# Reading mutations in a minibinder against CyaY

The starting design is a 66-residue minibinder that lays two helices across a sheet and its adjoining loops on CyaY, an iron donor protein from Alphaproteobacteria. Every structure and binding outcome here comes from computation rather than experiment.

Target sequence: MGFKKGVQGVISLAMSTAPEKPPFDNFLEETFRFIQERLEEELGDTVEIDRTEDTLSIELEDGQHYYLSTMVIRESIGLSSPLSGRRTFYYDKEKNSWLSIRDNSDLYELLGEEFTTLCGATIRFD

Starting binder sequence: QSYAEKIEELEEKFFDIAYRNASGKEMKEIVEKFKKIVKKYRSYEEIEKEMEAYLKKFLEEKKAAQ

Predicted complex (target, then binder):
Amino acid sequence: MGFKKGVQGVISLAMSTAPEKPPFDNFLEETFRFIQERLEEELGDTVEIDRTEDTLSIELEDGQHYYLSTMVIRESIGLSSPLSGRRTFYYDKEKNSWLSIRDNSDLYELLGEEFTTLCGATIRFD
Amino acid sequence: QSYAEKIEELEEKFFDIAYRNASGKEMKEIVEKFKKIVKKYRSYEEIEKEMEAYLKKFLEEKKAAQ
Repeated sequence: MGFKKGVQGVISLAMSTAPEKPPFDNFLEETFRFIQERLEEELGDTVEIDRTEDTLSIELEDGQHYYLSTMVIRESIGLSSPLSGRRTFYYDKEKNSWLSIRDNSDLYELLGEEFTTLCGATIRFD
Repeated sequence: QSYAEKIEELEEKFFDIAYRNASGKEMKEIVEKFKKIVKKYRSYEEIEKEMEAYLKKFLEEKKAAQ
């Protein structure tokens, strides 16, 4: 039983215990907070992060930036990446994962691979 | 093509343009403006027109500030 199970564990708990809560808003905030915490743990003050309830802005030392937000019409995350461009991720309840409709890529795997590439150190969001 | 799919296409179009021209702080403002426009107007065409006008003004102001 791990100490941190990432957002998937948190999402599962929230969905099982709080029927009157707006589960998308809650696990969106938990997803963005988790991403921020992992990046700050690994990169410290070499990354500047600004998070709101529905946005996450990440700026690297070299001026490259990532921007994540909820999409307006459907419950999803939009990612703007300097490496992979614009992508939309939908939450798949059976896999408990944020998946891209283009190619079923996993949000956390994509971010882990890209930040590992950009920063030269292994960064994972598991 | 559903209404939600049409709005999603607008969102992807406009945010790709905005991302290529805006800082992270400016992106936050643009995203909030798009949310307000989508809530205020009920047709795809009105939303597109309003967002085009907003982004045109944004881009013109960035050029003038150079």

The binder's first helix runs past target residues M71 to R74, R86 and H65, while its second meets target Y67, V72, D50 and D54. Mutations always refer to the binder. Each design is built on and compared with the working design, the best so far.

## 1. F34W and K35E

Q: How should F34W with K35E rank against the starting design in binding CyaY?

A: Below it, by prediction. In the second helix, F34 and K35 both rest on target V72, and K35 forms a salt bridge with target D54. The variant cannot be placed with confidence. Charge repulsion or tryptophan's bulk could be responsible.

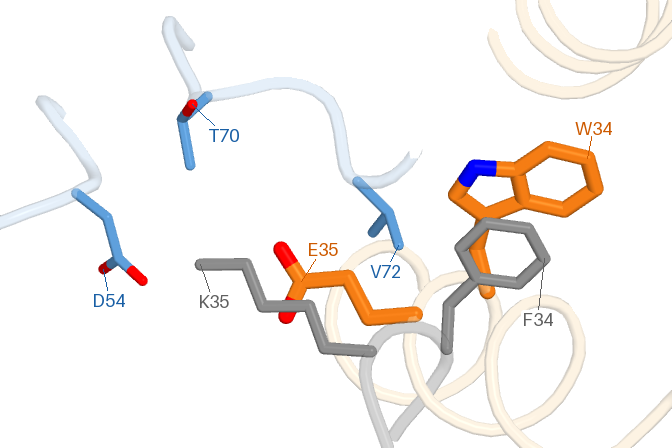
F34W and K35E near target D54 and V72, with old side chains gray, new ones orange and target residues blue. Throughout, dashed lines are the polar contacts of just the one model drawn; a bond that most other predictions lack is treated as absent in the text.

## 2. I7V and E12N

Q: Is binding preserved, improved or reduced following I7V and E12N?

A: Greatly improved, in the model. In the first helix, V7 keeps isoleucine's contact with target I73. N12 retains glutamate's hydrogen bond to target T88 and adds one to target R86. That bond may help, though neither mutation is tested alone. Both enter the working design.

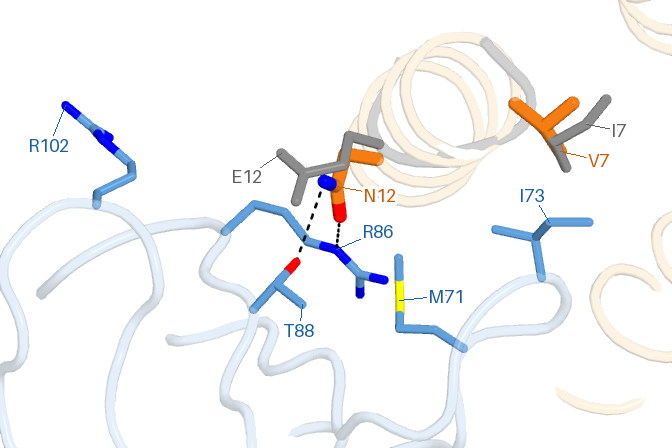
I7V and E12N near target I73, R86 and T88.

## 3. Y3E and F34I

Q: Would a variant with Y3E and F34I outcompete the working design?

A: No, it is predicted to lose. Y3 only grazes target I73, while F34 sits against target V72. Neither replacement holds a steady contact, and new packing elsewhere apparently fails to compensate. Isoleucine may be too short, but Y3E could contribute.

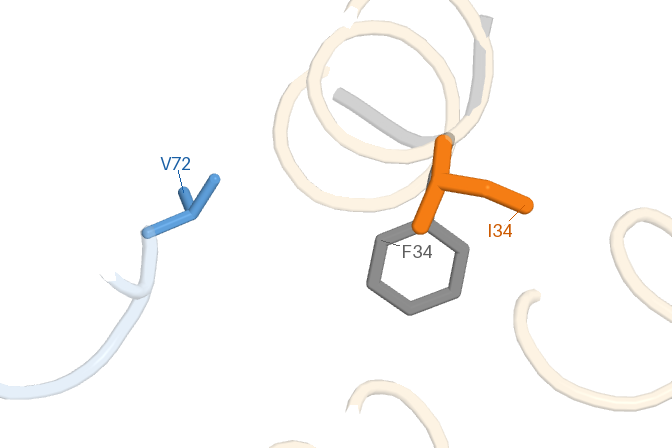
F34I beside target V72.

## 4. E8L

Q: Does the binder hold CyaY better with E8L?

A: No, predicted binding is about the same. This first-helix position trades a salt bridge with target R74 and a hydrogen bond to target Y90 for packing on target M71. The exchange seems even, and E8 stays.

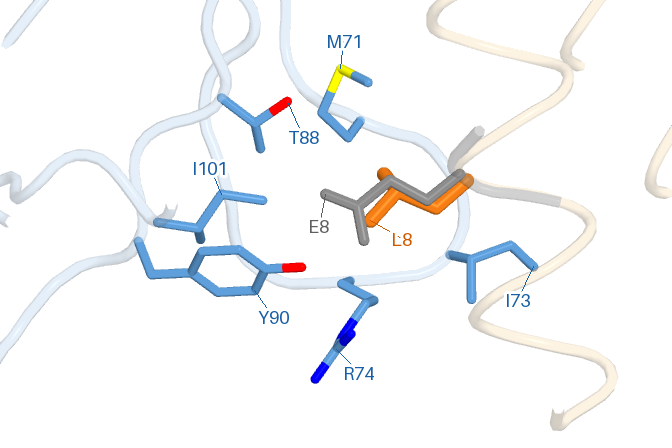
E8L among target M71, R74 and Y90.

## 5. K35Y

Q: What is the likely effect of K35Y?

A: A large predicted loss in binding. Tyrosine cannot reproduce lysine's salt bridge with target D54, and no reliable pose emerges. With K35 changed alone, the result suggests that its charge or slender shape matters.

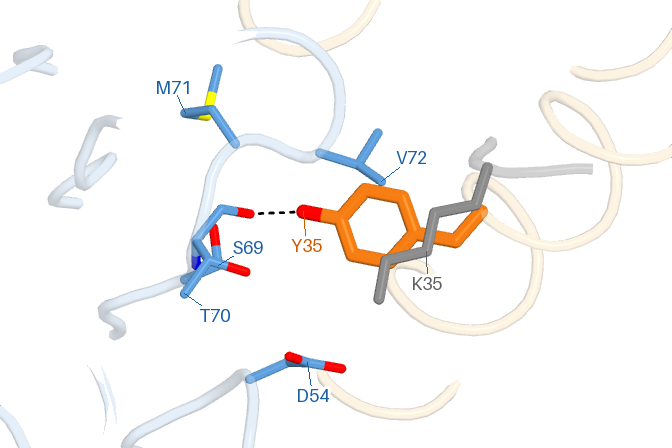
K35Y near target D54 and V72.

## 6. N12M and E32N

Q: Could N12M with E32N cost the binder some of its grip?

A: Yes, the modelled grip loosens. M12 merely brushes target M71, R86 and T88, giving up asparagine's hydrogen bonds. E32N removes a negative charge near target D54 but makes no lasting contact. The lost bonds are the likelier cause.

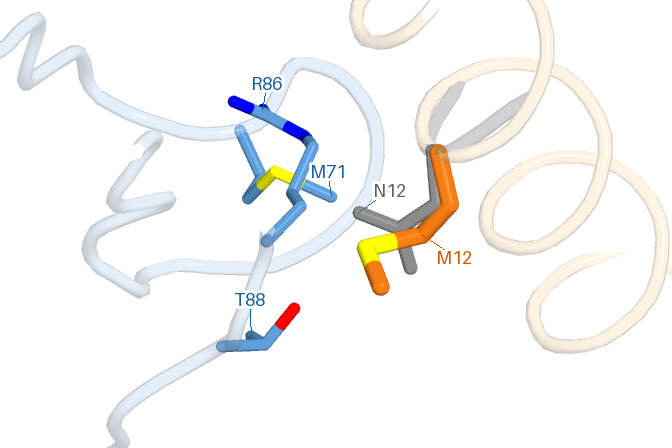
N12M near target M71, R86 and T88.

## 7. E5I and K35L

Q: Where should E5I with K35L rank against the working design?

A: Far below it, computationally. The pose shifts: position 5 goes from skimming target R74 to lying against target I101, and position 35 leaves target D54 and V72 for Y67. Binder V7 and E11 lose packing too. Losing lysine's salt bridge may unseat the binder, though E5I clouds the attribution.

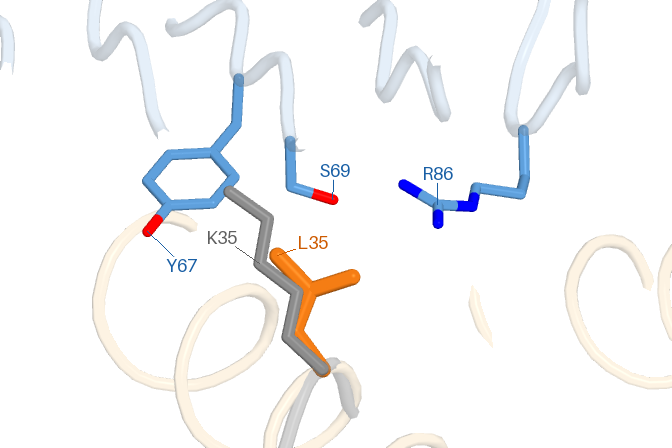
K35L near target Y67 and S69.

## 8. Y19H

Q: Does Y19H preserve, improve or reduce binding?

A: It improves predicted binding. Late in the first helix, histidine keeps tyrosine's hydrogen bond to the backbone of target H65 and adds one to that side chain. Its packing extends beyond target H65 and S80 to S81 and P82. The smaller polar ring seems to fit more snugly, and it joins the working design.

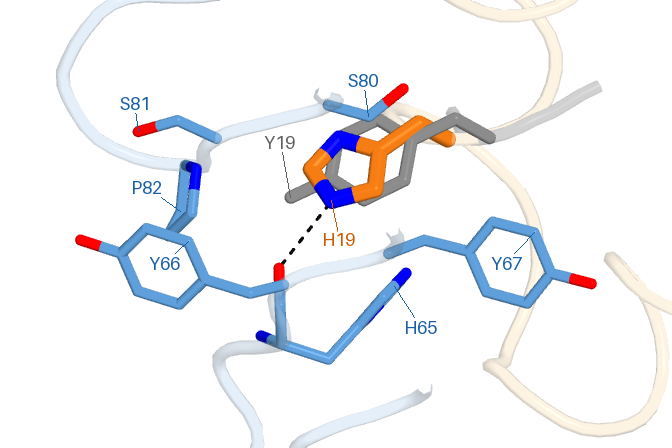
Y19H beside target H65, S80, S81 and P82.

## 9. A4P and E8F

Q: Would A4P with E8F outcompete the working design?

A: Plausibly not; the predictions are evenly matched. P4 has only a light touch on target I73, where alanine packs. F8 gives up the salt bridge with target R74 but spreads across target M71, I73, R74, T88 and I101. Gains and losses may cancel, and neither mutation is kept.

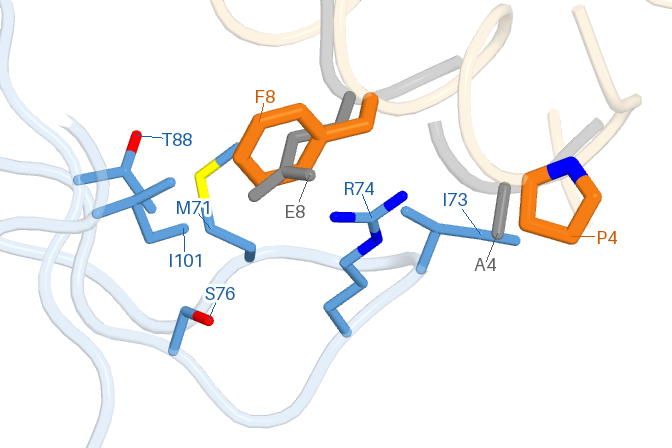
A4P and E8F near target M71, I73, R74 and I101.

## 10. G24P

Q: Does the binder bind better with G24P?

A: Yes, the model says better. Glycine makes only glancing contacts, whereas proline settles against target E59 and H65. Proline also suits the start of a helix and may steady the second one. The working design takes it.

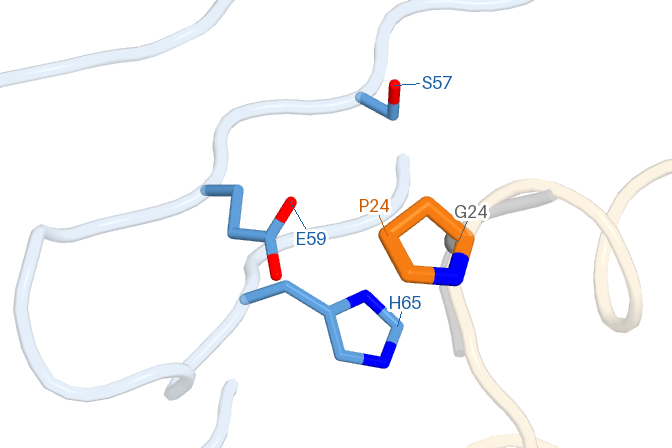
G24P near target S57, E59 and H65.

## 11. E11S

Q: What is E11S likely to do?

A: Weaken binding, as computed. From the first helix, E11 lies along target M71 and V72 and hydrogen-bonds to the V72 backbone. Serine, apparently too short, hardly reaches M71. Binder E8 and F34 also lose packing on this loop.

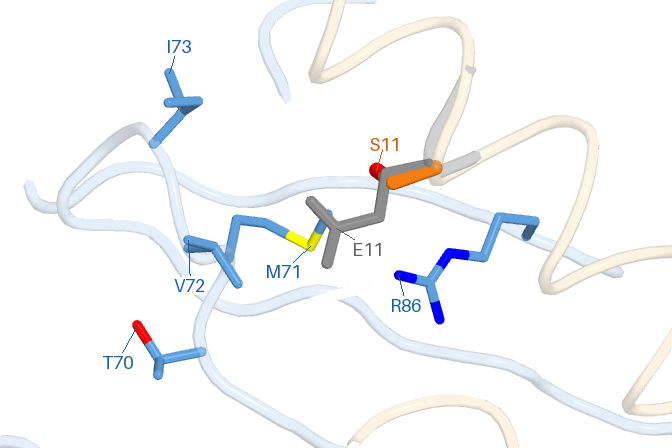
E11S beside target M71 and V72.

## 12. E8K

Q: Could E8K loosen the binder's grip?

A: Yes, the predicted grip loosens sharply. E8 touches target M71 and pairs with target R74; with lysine, the binder finds no dependable pose. Since leucine and phenylalanine are tolerated, repulsion from R74 is a better explanation than the missing salt bridge.

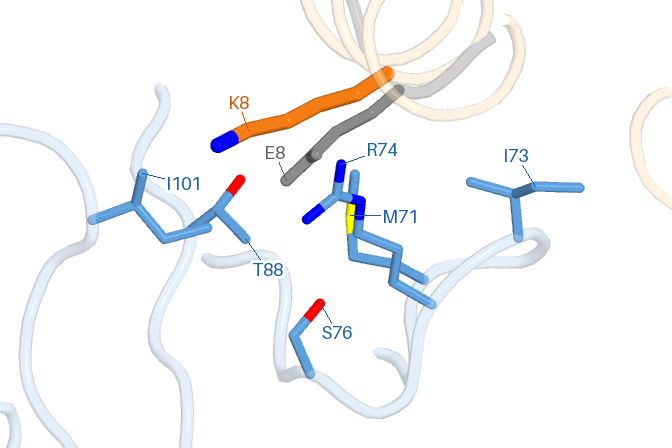
E8K near target M71 and R74.

## 13. K28L

Q: How should K28L rank against the working design?

A: Far below it in predicted binding. In the second helix, K28 here only skirts target D50, T52 and Y67, while leucine packs against Y67. These contacts do not explain the drop. Lysine does pair with D50 in other models, so its charge may matter.

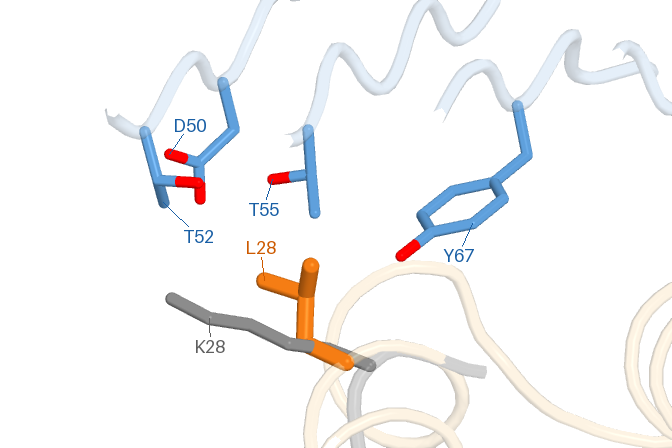
K28L near target D50, T52 and Y67.

## 14. N12D

Q: Is binding preserved, improved or reduced following N12D?

A: Reduced, by prediction. Aspartate still hydrogen-bonds to target T88 and turns the hydrogen bond with target R86 into a salt bridge. That looks favorable, so the contacts leave the loss unexplained. Perhaps a charge costs more to shield from water here than a neutral amide does.

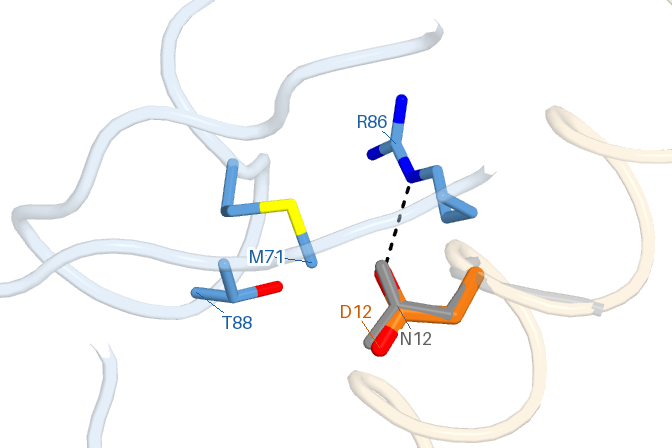
N12D beside target R86 and T88.

## 15. V31D

Q: Would the V31D variant outcompete the working design?

A: Yes, the model suggests it would. In the second helix, valine simply rests on target Y67. Aspartate keeps that contact and hydrogen-bonds to target Y67 and S69, whose hydroxyls plausibly prefer a polar partner. Binder F15 also gains contact with Y67. V31D is carried forward.

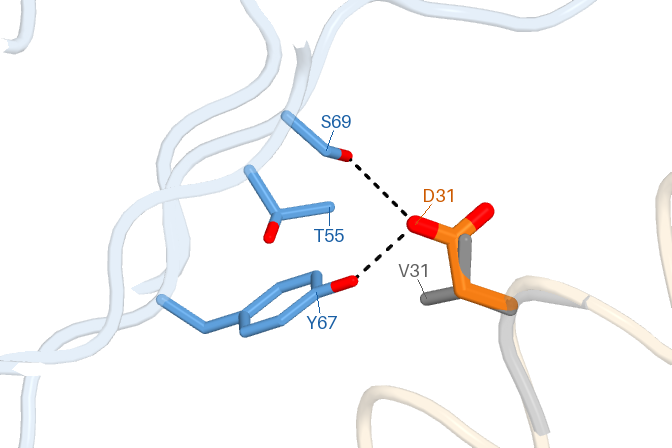
V31D near target Y67 and S69.

## 16. K28R and D31P

Q: Does the binder bind better with K28R and D31P?

A: No, far worse in the prediction. R28 keeps the salt bridge with target D50 but leaves target Y67. P31 touches Y67 without aspartate's hydrogen bonds and may distort the helix from within. Proline is the stronger suspect, though its effect is not isolated.

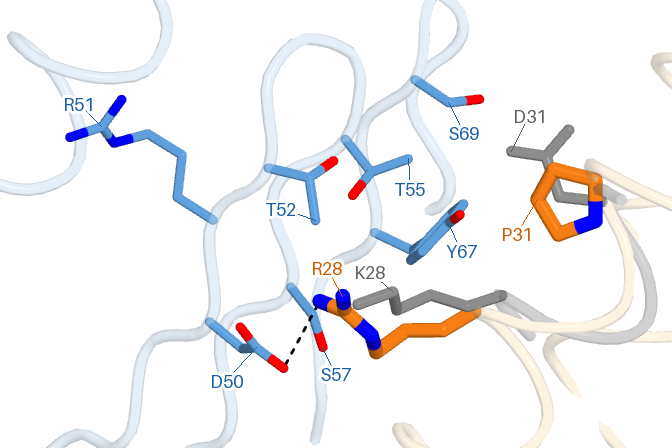
K28R and D31P near target D50, Y67 and S69.

## What CyaY wants from a binder

The best design carries I7V, E12N, Y19H, G24P and V31D. Its interface is modelled with confidence, and its predicted binding is far better than the start's.

Final binder sequence: QSYAEKVEELENKFFDIAHRNASPKEMKEIDEKFKKIVKKYRSYEEIEKEMEAYLKKFLEEKKAAQ

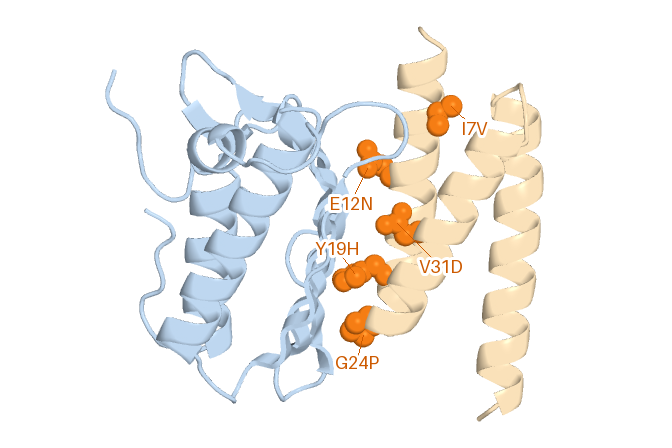
The final complex, with the target pale blue, the binder pale orange and side chains changed from the start as orange spheres.

Along the binder's first helix, the predictions favor a long glutamate at 11 for target M71 and V72, a neutral asparagine at 12 for target R86 and T88, and histidine at 19 beside target H65. V7 and F15 supply packing, and position 8 accepts an acidic or hydrophobic side chain.

Along the second helix, they favor proline at 24, aspartate at 31 for target Y67 and S69, and lysines at 28 and 35 facing target D50 and D54. The case for F34 against target V72 rests only on paired mutations.

The predictions argue against lysine at 8, a short side chain at 11, aspartate at 12, uncharged replacements for K28 or K35 and, less certainly, proline in the middle of the second helix.